User: The target is barrier-to-autointegration factor: MWLPRAGLSSIKMTTSQKHRDFVAEPMGEKPVGSLAGIGEVLGKKLEERGFDKAYVVLGQFLVLKKDEDLFREWLKDTCGANAKQSRDCFGCLREWCDAFL

The starting nanobody, numbered sequentially along its chain, is: EVQLLESGGGEVQPGGSLRLSCAASGFTFSDAPMSWYRQAPGKQREWVSTIREDKPPRYAESVKGRFTISRDNAKNTLYLQMSSLRAEDTAVYYCAKQFLVWFGGKWVLIYYWGQGTLVTVKP

Co-folded model of the target and the binder:
């Protein structure tokens, strides 16, 4: 029964399906909303600032030298990402780079 | 100048095997992630596999268990061993190197492709 196990303090703290889908293949021309942690609201804000494709956000990640604190602060300042959202996006890009860049 | 030259394509029966090669020059091959893509007639080019140094290779779900990517850094050559081929594997196969380049005030994704090599799996 899935519900009783879900009610125990789960160790499910890893990655979302969105994260796994993103890192499973090269990002190509995928929209910014494909990144883990970036939903419709944050994606729209990023698009308004010229970050419409995931690879443009990747470019910023690289400018910031893949530094977690700098990238997450930039994401918060740019689109209002909270701590979980910015952590998820950072981890997604880091893992993607480890696989493909 | 980056150059990628694919070879090894041909006609094969279902269930058959082929080995594709890609001769690379114009960049430091041993450090570079390298990929195979394919494009079937009337379809978008799709990713097949990527290999990079010191990491396990990655594969598209549609080819897992049937295709094996490998590289020979001494020969600057990328390979794709294809087995258990199916009609849906019919495509032009491209060796690929991509770069994320700063141009005109923004990041631009640039792909270097070879001319491709045709794989036809007969019905």
């Amino acid at each position: 029964m899935w519900l009783p196990r879900a009610g125990l303090s789960s160790i499910k703290m890893t990655t979302s399906q969105k994260h796994r889908d993103f890192v499973a293949e090269p990002m190509g021309e995928k929209p910014v909303g494909s990144l883990a942690g970036i939903g419709e609201v944050l994606g729209k804000k990023l698009e308004e600032r010229g970050f419409d494709k995931a690879y443009v956000v990747l470019g910023q990640f690289l400018v910031l030298k893949k530094d977690e604190d700098l990238f997450r602060e930039w994401l918060k300042d740019t689109c209002g990402a909270n701590a979980k959202q910015s952590r998820d996006c950072f981890g997604c890009l880091r893992e993607w780079c480890d696989a493909f860049l | 100048e980056v150059q990628l030259l694919e070879s090894g394509g041909g006609e094969v029966q279902p269930g058959g095997s082929l080995r594709l090669s890609c001769a690379a020059s114009g960049f430091t091959f041993s450090d570079a992630p390298m990929s195979w893509y394919r494009q079937a007639p009337g379809k978008q080019r799709e990713w097949v596999s990527t290999i990079r140094e010191d990491k396990p290779p990655r594969y598209a779900e549609s080819v897992k268990g049937r295709f094996t990517i490998s590289r020979d850094n001494a020969k600057n050559t990328l390979y794709l061993q294809m087995s258990s081929l199916r009609a849906e594997d019919t495509a032009v196969y491209y060796c690929a190197k991509q770069f994320l380049v700063w141009f005109g005030g923004k990041w631009v994704l640039i792909y270097y492709w070879g001319q491709g090599t045709l794989v036809t799996v007969k019905p």

All structures and binding effects here are computed rather than measured, and may be mistaken.

In the first trial, is the nanobody change K106R better, worse or the same for binding?

Advisor: About the same, by prediction. In CDR3, K106 has no steady contact, and arginine only grazes target Y55 and V56. The starting design stays.

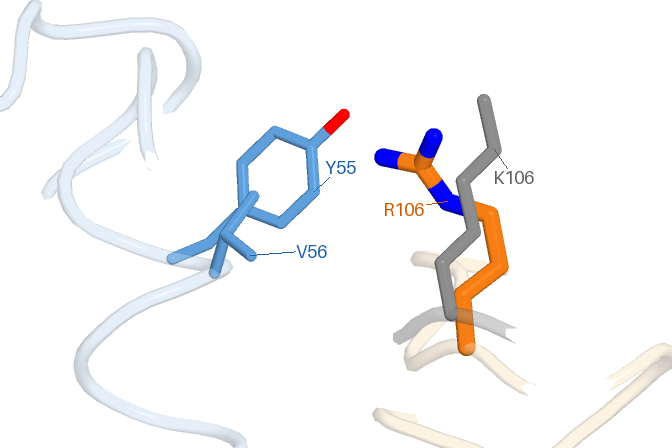
K106R is shown near target Y55 and V56, with the old side chain gray, the new one orange and target residues blue. These views use one predicted model apiece and draw its polar contacts as dashes; the discussion ignores those that don't recur across predictions.

User: Does P33V together with K106R gain or lose affinity?

Advisor: It gains a great deal of predicted affinity. In CDR1, P33 rests against target F100 and L101, which valine only brushes. R106 now meets target V56, binder W102 gains target V63, binder W107 trades target G59 for L62, and binder W47 loses target A24. Since K106R alone is neutral, P33V seems to matter, perhaps by letting the interface settle differently. Both changes carry forward.

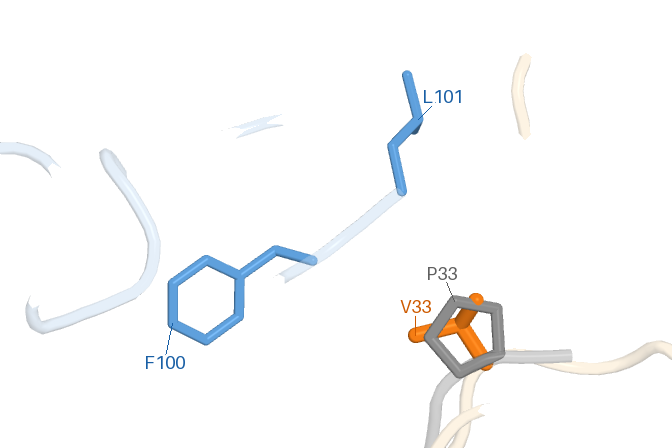
P33V is shown with target F100 and L101.

User: Do L100V and Y111I cost any binding?

Advisor: Yes, a large loss is predicted. In CDR3, L100 lies against target L62 and L101, while Y111 grazes target P26. The variant has no reliable modelled placement, and this trial cannot separate the two changes.

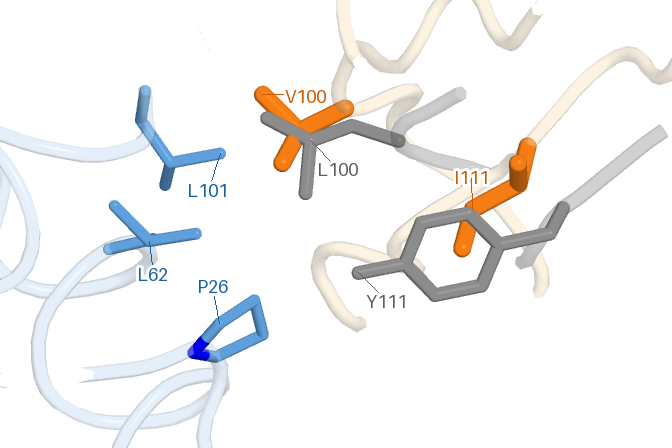
L100V and Y111I are shown with target P26, L62 and L101.

User: Which way does affinity move with W102Y?

Advisor: Sharply downward, in the prediction. The CDR3 tryptophan packs against target V63, whereas tyrosine makes no steady contact. New packing of binder V33 on target F100 and binder W107 on target G59 apparently cannot compensate.

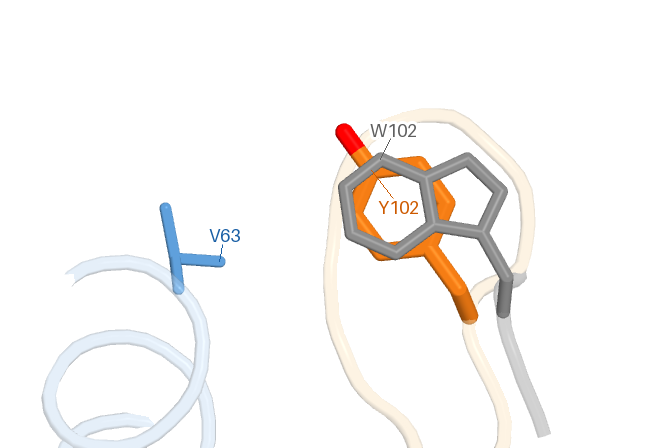
W102Y is shown with target V63.

User: Would W102F make a stronger or weaker binder?

Advisor: A weaker one is expected. Phenylalanine only just reaches target V63. Both smaller rings loosen this contact, suggesting that tryptophan's reach matters, and tyrosine's polar hydroxyl may suit the greasy spot even less.

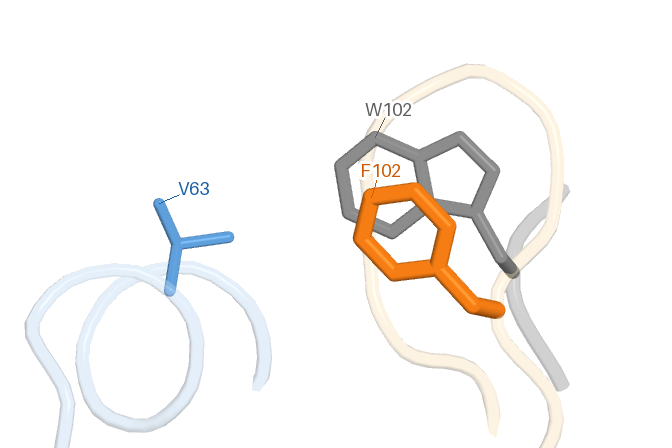
W102F is shown with target V63.

User: Is L100M favourable for binding?

Advisor: No, it is predicted to be strongly unfavourable. Leucine contacts target L62 and L101, and the methionine variant cannot be placed confidently. Methionine is also hydrophobic, so leucine's branched shape may be what fits.

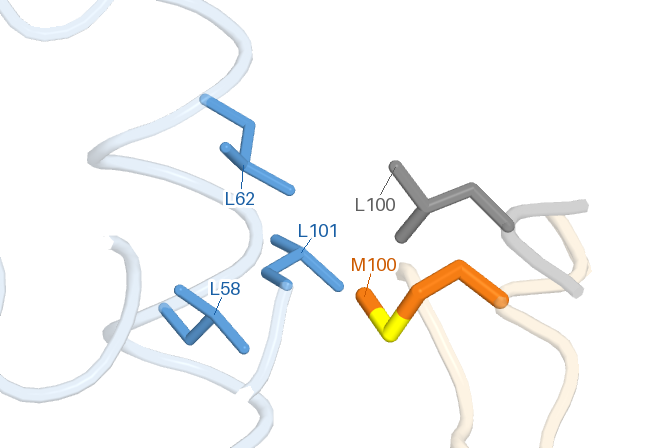
L100M is shown with target L58, L62 and L101.

User: Is R58I with Q98V better, worse or the same as the best design so far?

Advisor: Far worse, as modelled. R58 in CDR2 packs against target F100, and Q98 in CDR3 hydrogen-bonds to that residue's backbone. No dependable complex emerges for the variant. Neither new side chain can hydrogen-bond, but either change could be responsible.

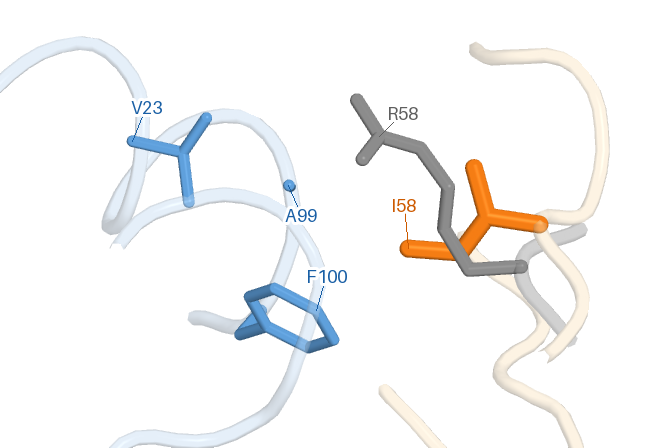
R58I is shown with target V23, A99 and F100.

User: Does L100V alone gain or lose affinity?

Advisor: It loses much of its predicted affinity. Its placement is again uncertain, so the earlier loss does not require Y111I. Valine is shorter than leucine and probably cannot span target L62 and L101.

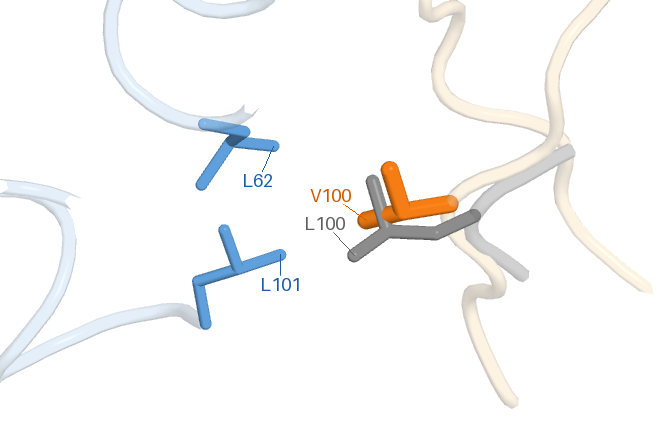
L100V is shown with target L62 and L101.

User: Is there a binding cost to Q98M with W107L?

Advisor: Yes, computed binding falls. M98 replaces the hydrogen bond to target F100 with packing on target W96 and L101. In CDR3, L107 keeps target L62 but exchanges V63 for G59. Binder R106 also gains a bond to the target G50 backbone, and binder L109 meets target L58. The lost hydrogen bond may outweigh these gains, though neither change is isolated here.

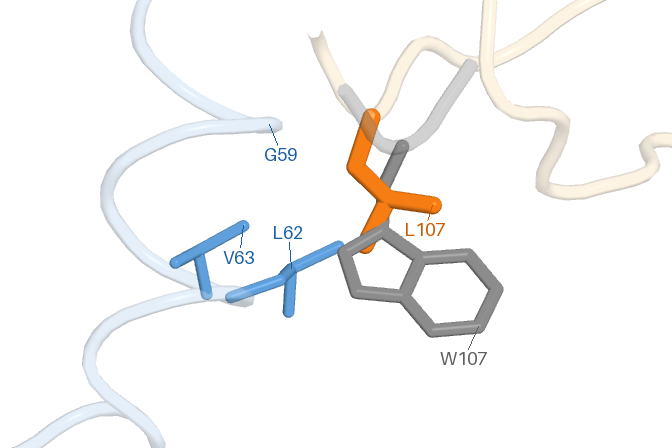
W107L is shown with target G59, L62 and V63.

User: Where do F99Q and F103L take affinity?

Advisor: Upward, by prediction, and both join the best design so far. Neither CDR3 position touches the target steadily before or after, so contacts do not explain the gain or show which change supplies it.

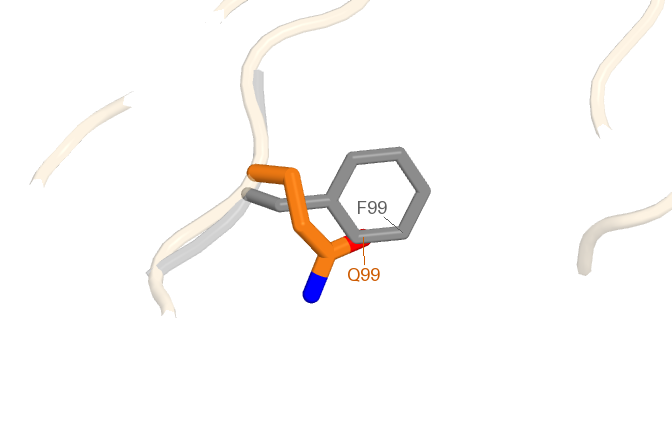
F99Q is shown with no target residue close enough to draw.

User: Would W107L without Q98M now give a stronger or weaker binder?

Advisor: Stronger, as predicted, and it carries forward. Leucine retains tryptophan's contacts with target L62 and V63 and adds G59. Glycine leaves a shallow hollow on a helix, which a compact side chain may fit better. Binder R58 and R106 gain backbone hydrogen bonds to target A99 and R49 respectively, while binder R52 loses its bond to target C97 and gains packing on F100.

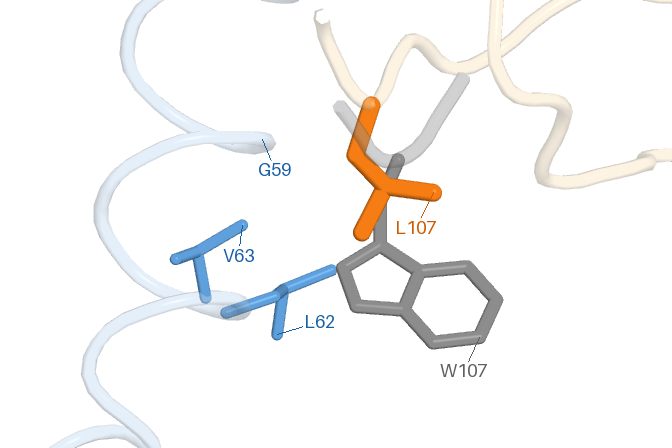
W107L is shown beside target G59, L62 and V63.

User: Is R52K with L107N a favourable pair?

Advisor: No, the prediction is highly unfavourable. R52 in CDR2 bonds to the backbone of target D98 and A99 and rests on A99 and F100, while L107 covers target G59, L62 and V63. The variant has no trustworthy placement. Lysine offers fewer hydrogen-bonding options and asparagine brings polarity to a hydrophobic patch, so either could hurt.

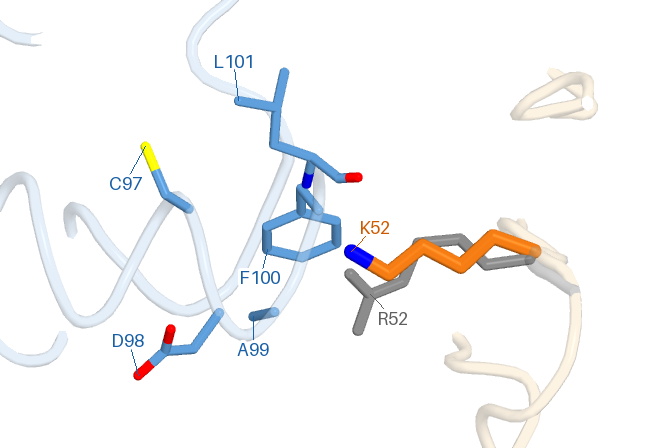
R52K, laid onto the earlier design's pose, is shown with target C97, D98, A99, F100 and L101.

User: Are R106I and L107Q better, worse or the same for binding?

Advisor: Much worse, by computation. R106 bonds to the backbone of target R49 and G50 and lies against G50 and F51. Isoleucine cannot make those bonds, and glutamine probably suits L107's nonpolar patch poorly, but the modelled complex is too uncertain to show new contacts.

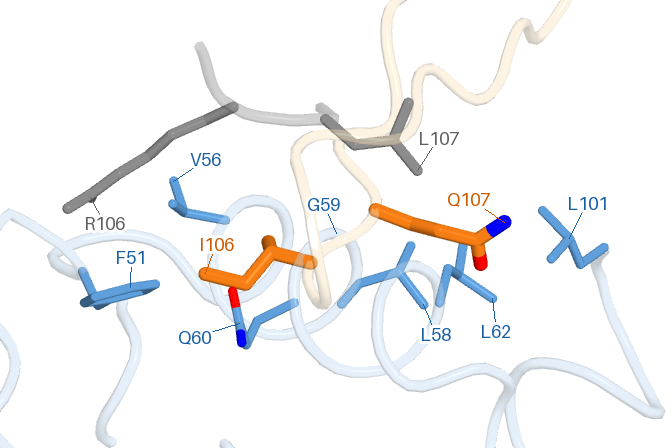
L107Q and R106I, laid onto the earlier design's pose, are shown with target residues including F51, V56, G59 and L62.

User: Does R106S with V108I gain or lose affinity?

Advisor: It loses predicted affinity. Serine keeps none of arginine's contacts with target R49, G50 and F51, probably being too short. In CDR3, I108 also loses valine's packing on target Y55, so both changes may contribute.

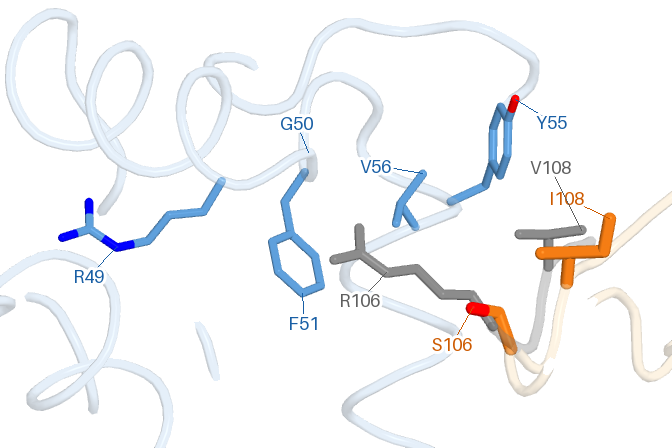
R106S and V108I are shown with target R49, G50, F51, Y55 and V56.

User: Do R58M and L100R cost anything in binding?

Advisor: Yes, the expected cost is large. Methionine cannot reproduce R58's bond to the target A99 backbone, and arginine puts a charge where L100 meets target L62. Either might explain why the variant finds no convincing position.

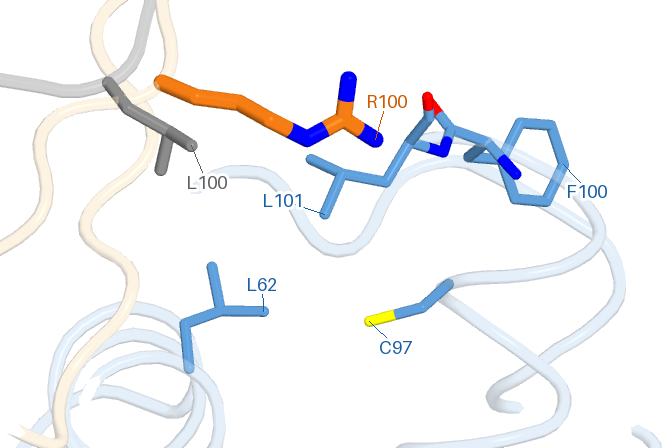
L100R, laid onto the earlier design's pose, is shown with target L62, C97, F100 and L101.

User: In which direction does Q98M alone move affinity?

Advisor: Downward, as modelled. Glutamine's bond to the target F100 backbone gives way to faint contact with target W96, F100 and L101. This suggests that the bond matters, and that Q98M drives the loss in its earlier pairing with W107L.

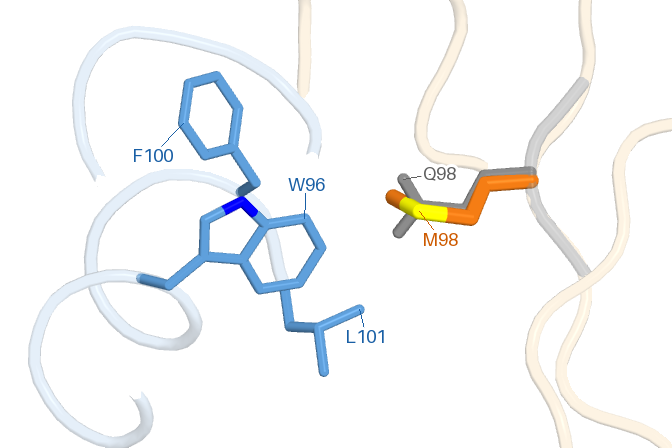
Q98M is shown with target W96, F100 and L101.

User: Would V33Y with V108N bind more strongly or more weakly?

Advisor: Far more weakly, by prediction. V33 skims target F100 and L101, and V108 sits against target Y55. Tyrosine may crowd the first site and asparagine may be too polar for the second, though no reliable structure supports either explanation.

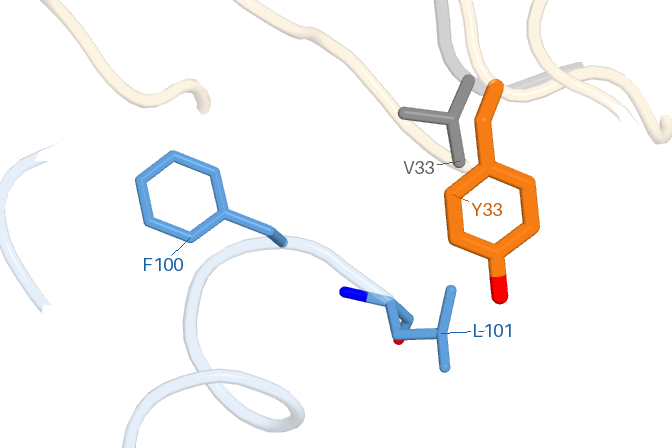
V33Y is shown with target F100 and L101.

User: Are R106N and L109D favourable?

Advisor: No, they are predicted to be very unfavourable, and the variant's placement is unresolved. Asparagine may fall short of R106's partners, target R49 and G50. Aspartate brings a charge to where L109, in CDR3, nestles against target L58 and W96.

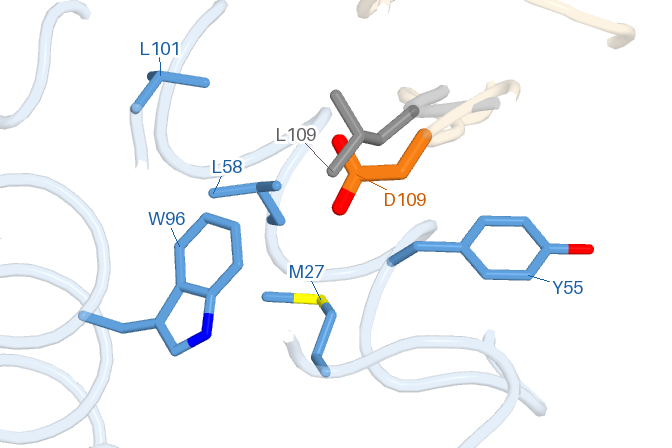
L109D, laid onto the earlier design's pose, is shown with target M27, Y55, L58, W96 and L101.

User: Which design is best overall?

Advisor: The one carrying P33V, F99Q, F103L, K106R and W107L, which has a confidently modelled interface and far better predicted binding than the start: EVQLLESGGGEVQPGGSLRLSCAASGFTFSDAVMSWYRQAPGKQREWVSTIREDKPPRYAESVKGRFTISRDNAKNTLYLQMSSLRAEDTAVYYCAKQQLVWLGGRLVLIYYWGQGTLVTVKP

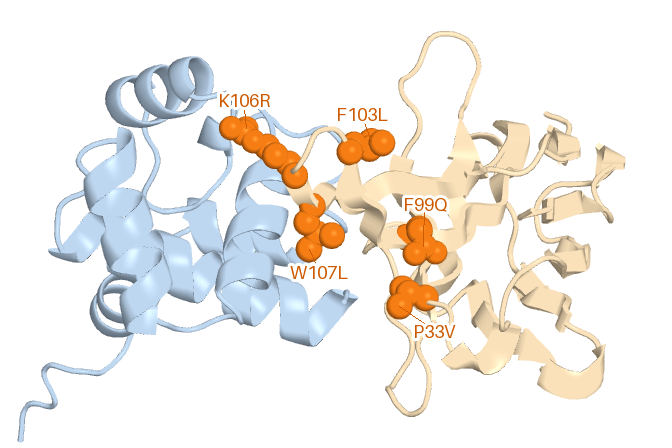
The whole final complex is shown with the target pale blue, the binder pale orange and side chains differing from the start as orange spheres.

User: What does this target want from a binder?

Advisor: The predictions favour closely fitted hydrophobic side chains along the target helix from Y55 to V63. Binder L100 meets target L62, binder W102 reaches target V63, and binder L107 covers target G59, L62 and V63. Binder V108 and L109 extend the patch to target Y55, L58 and W96, while framework W47 and T50 rest on target F100.

They also favour long hydrogen-bond donors facing the target's backbone: binder R52, R58 and Q98 at target D98 to F100, and binder R106 at target R49 and G50. Valine is preferred to proline at binder position 33, at least alongside R106, and binder Q99 with L103 helps for unclear reasons.

The predictions argue against reshaping binder L100, shrinking W102 or replacing Q98 with methionine. Polar or charged side chains in the hydrophobic patch and replacement of the bonding arginines also fare poorly, though that evidence comes only from paired changes.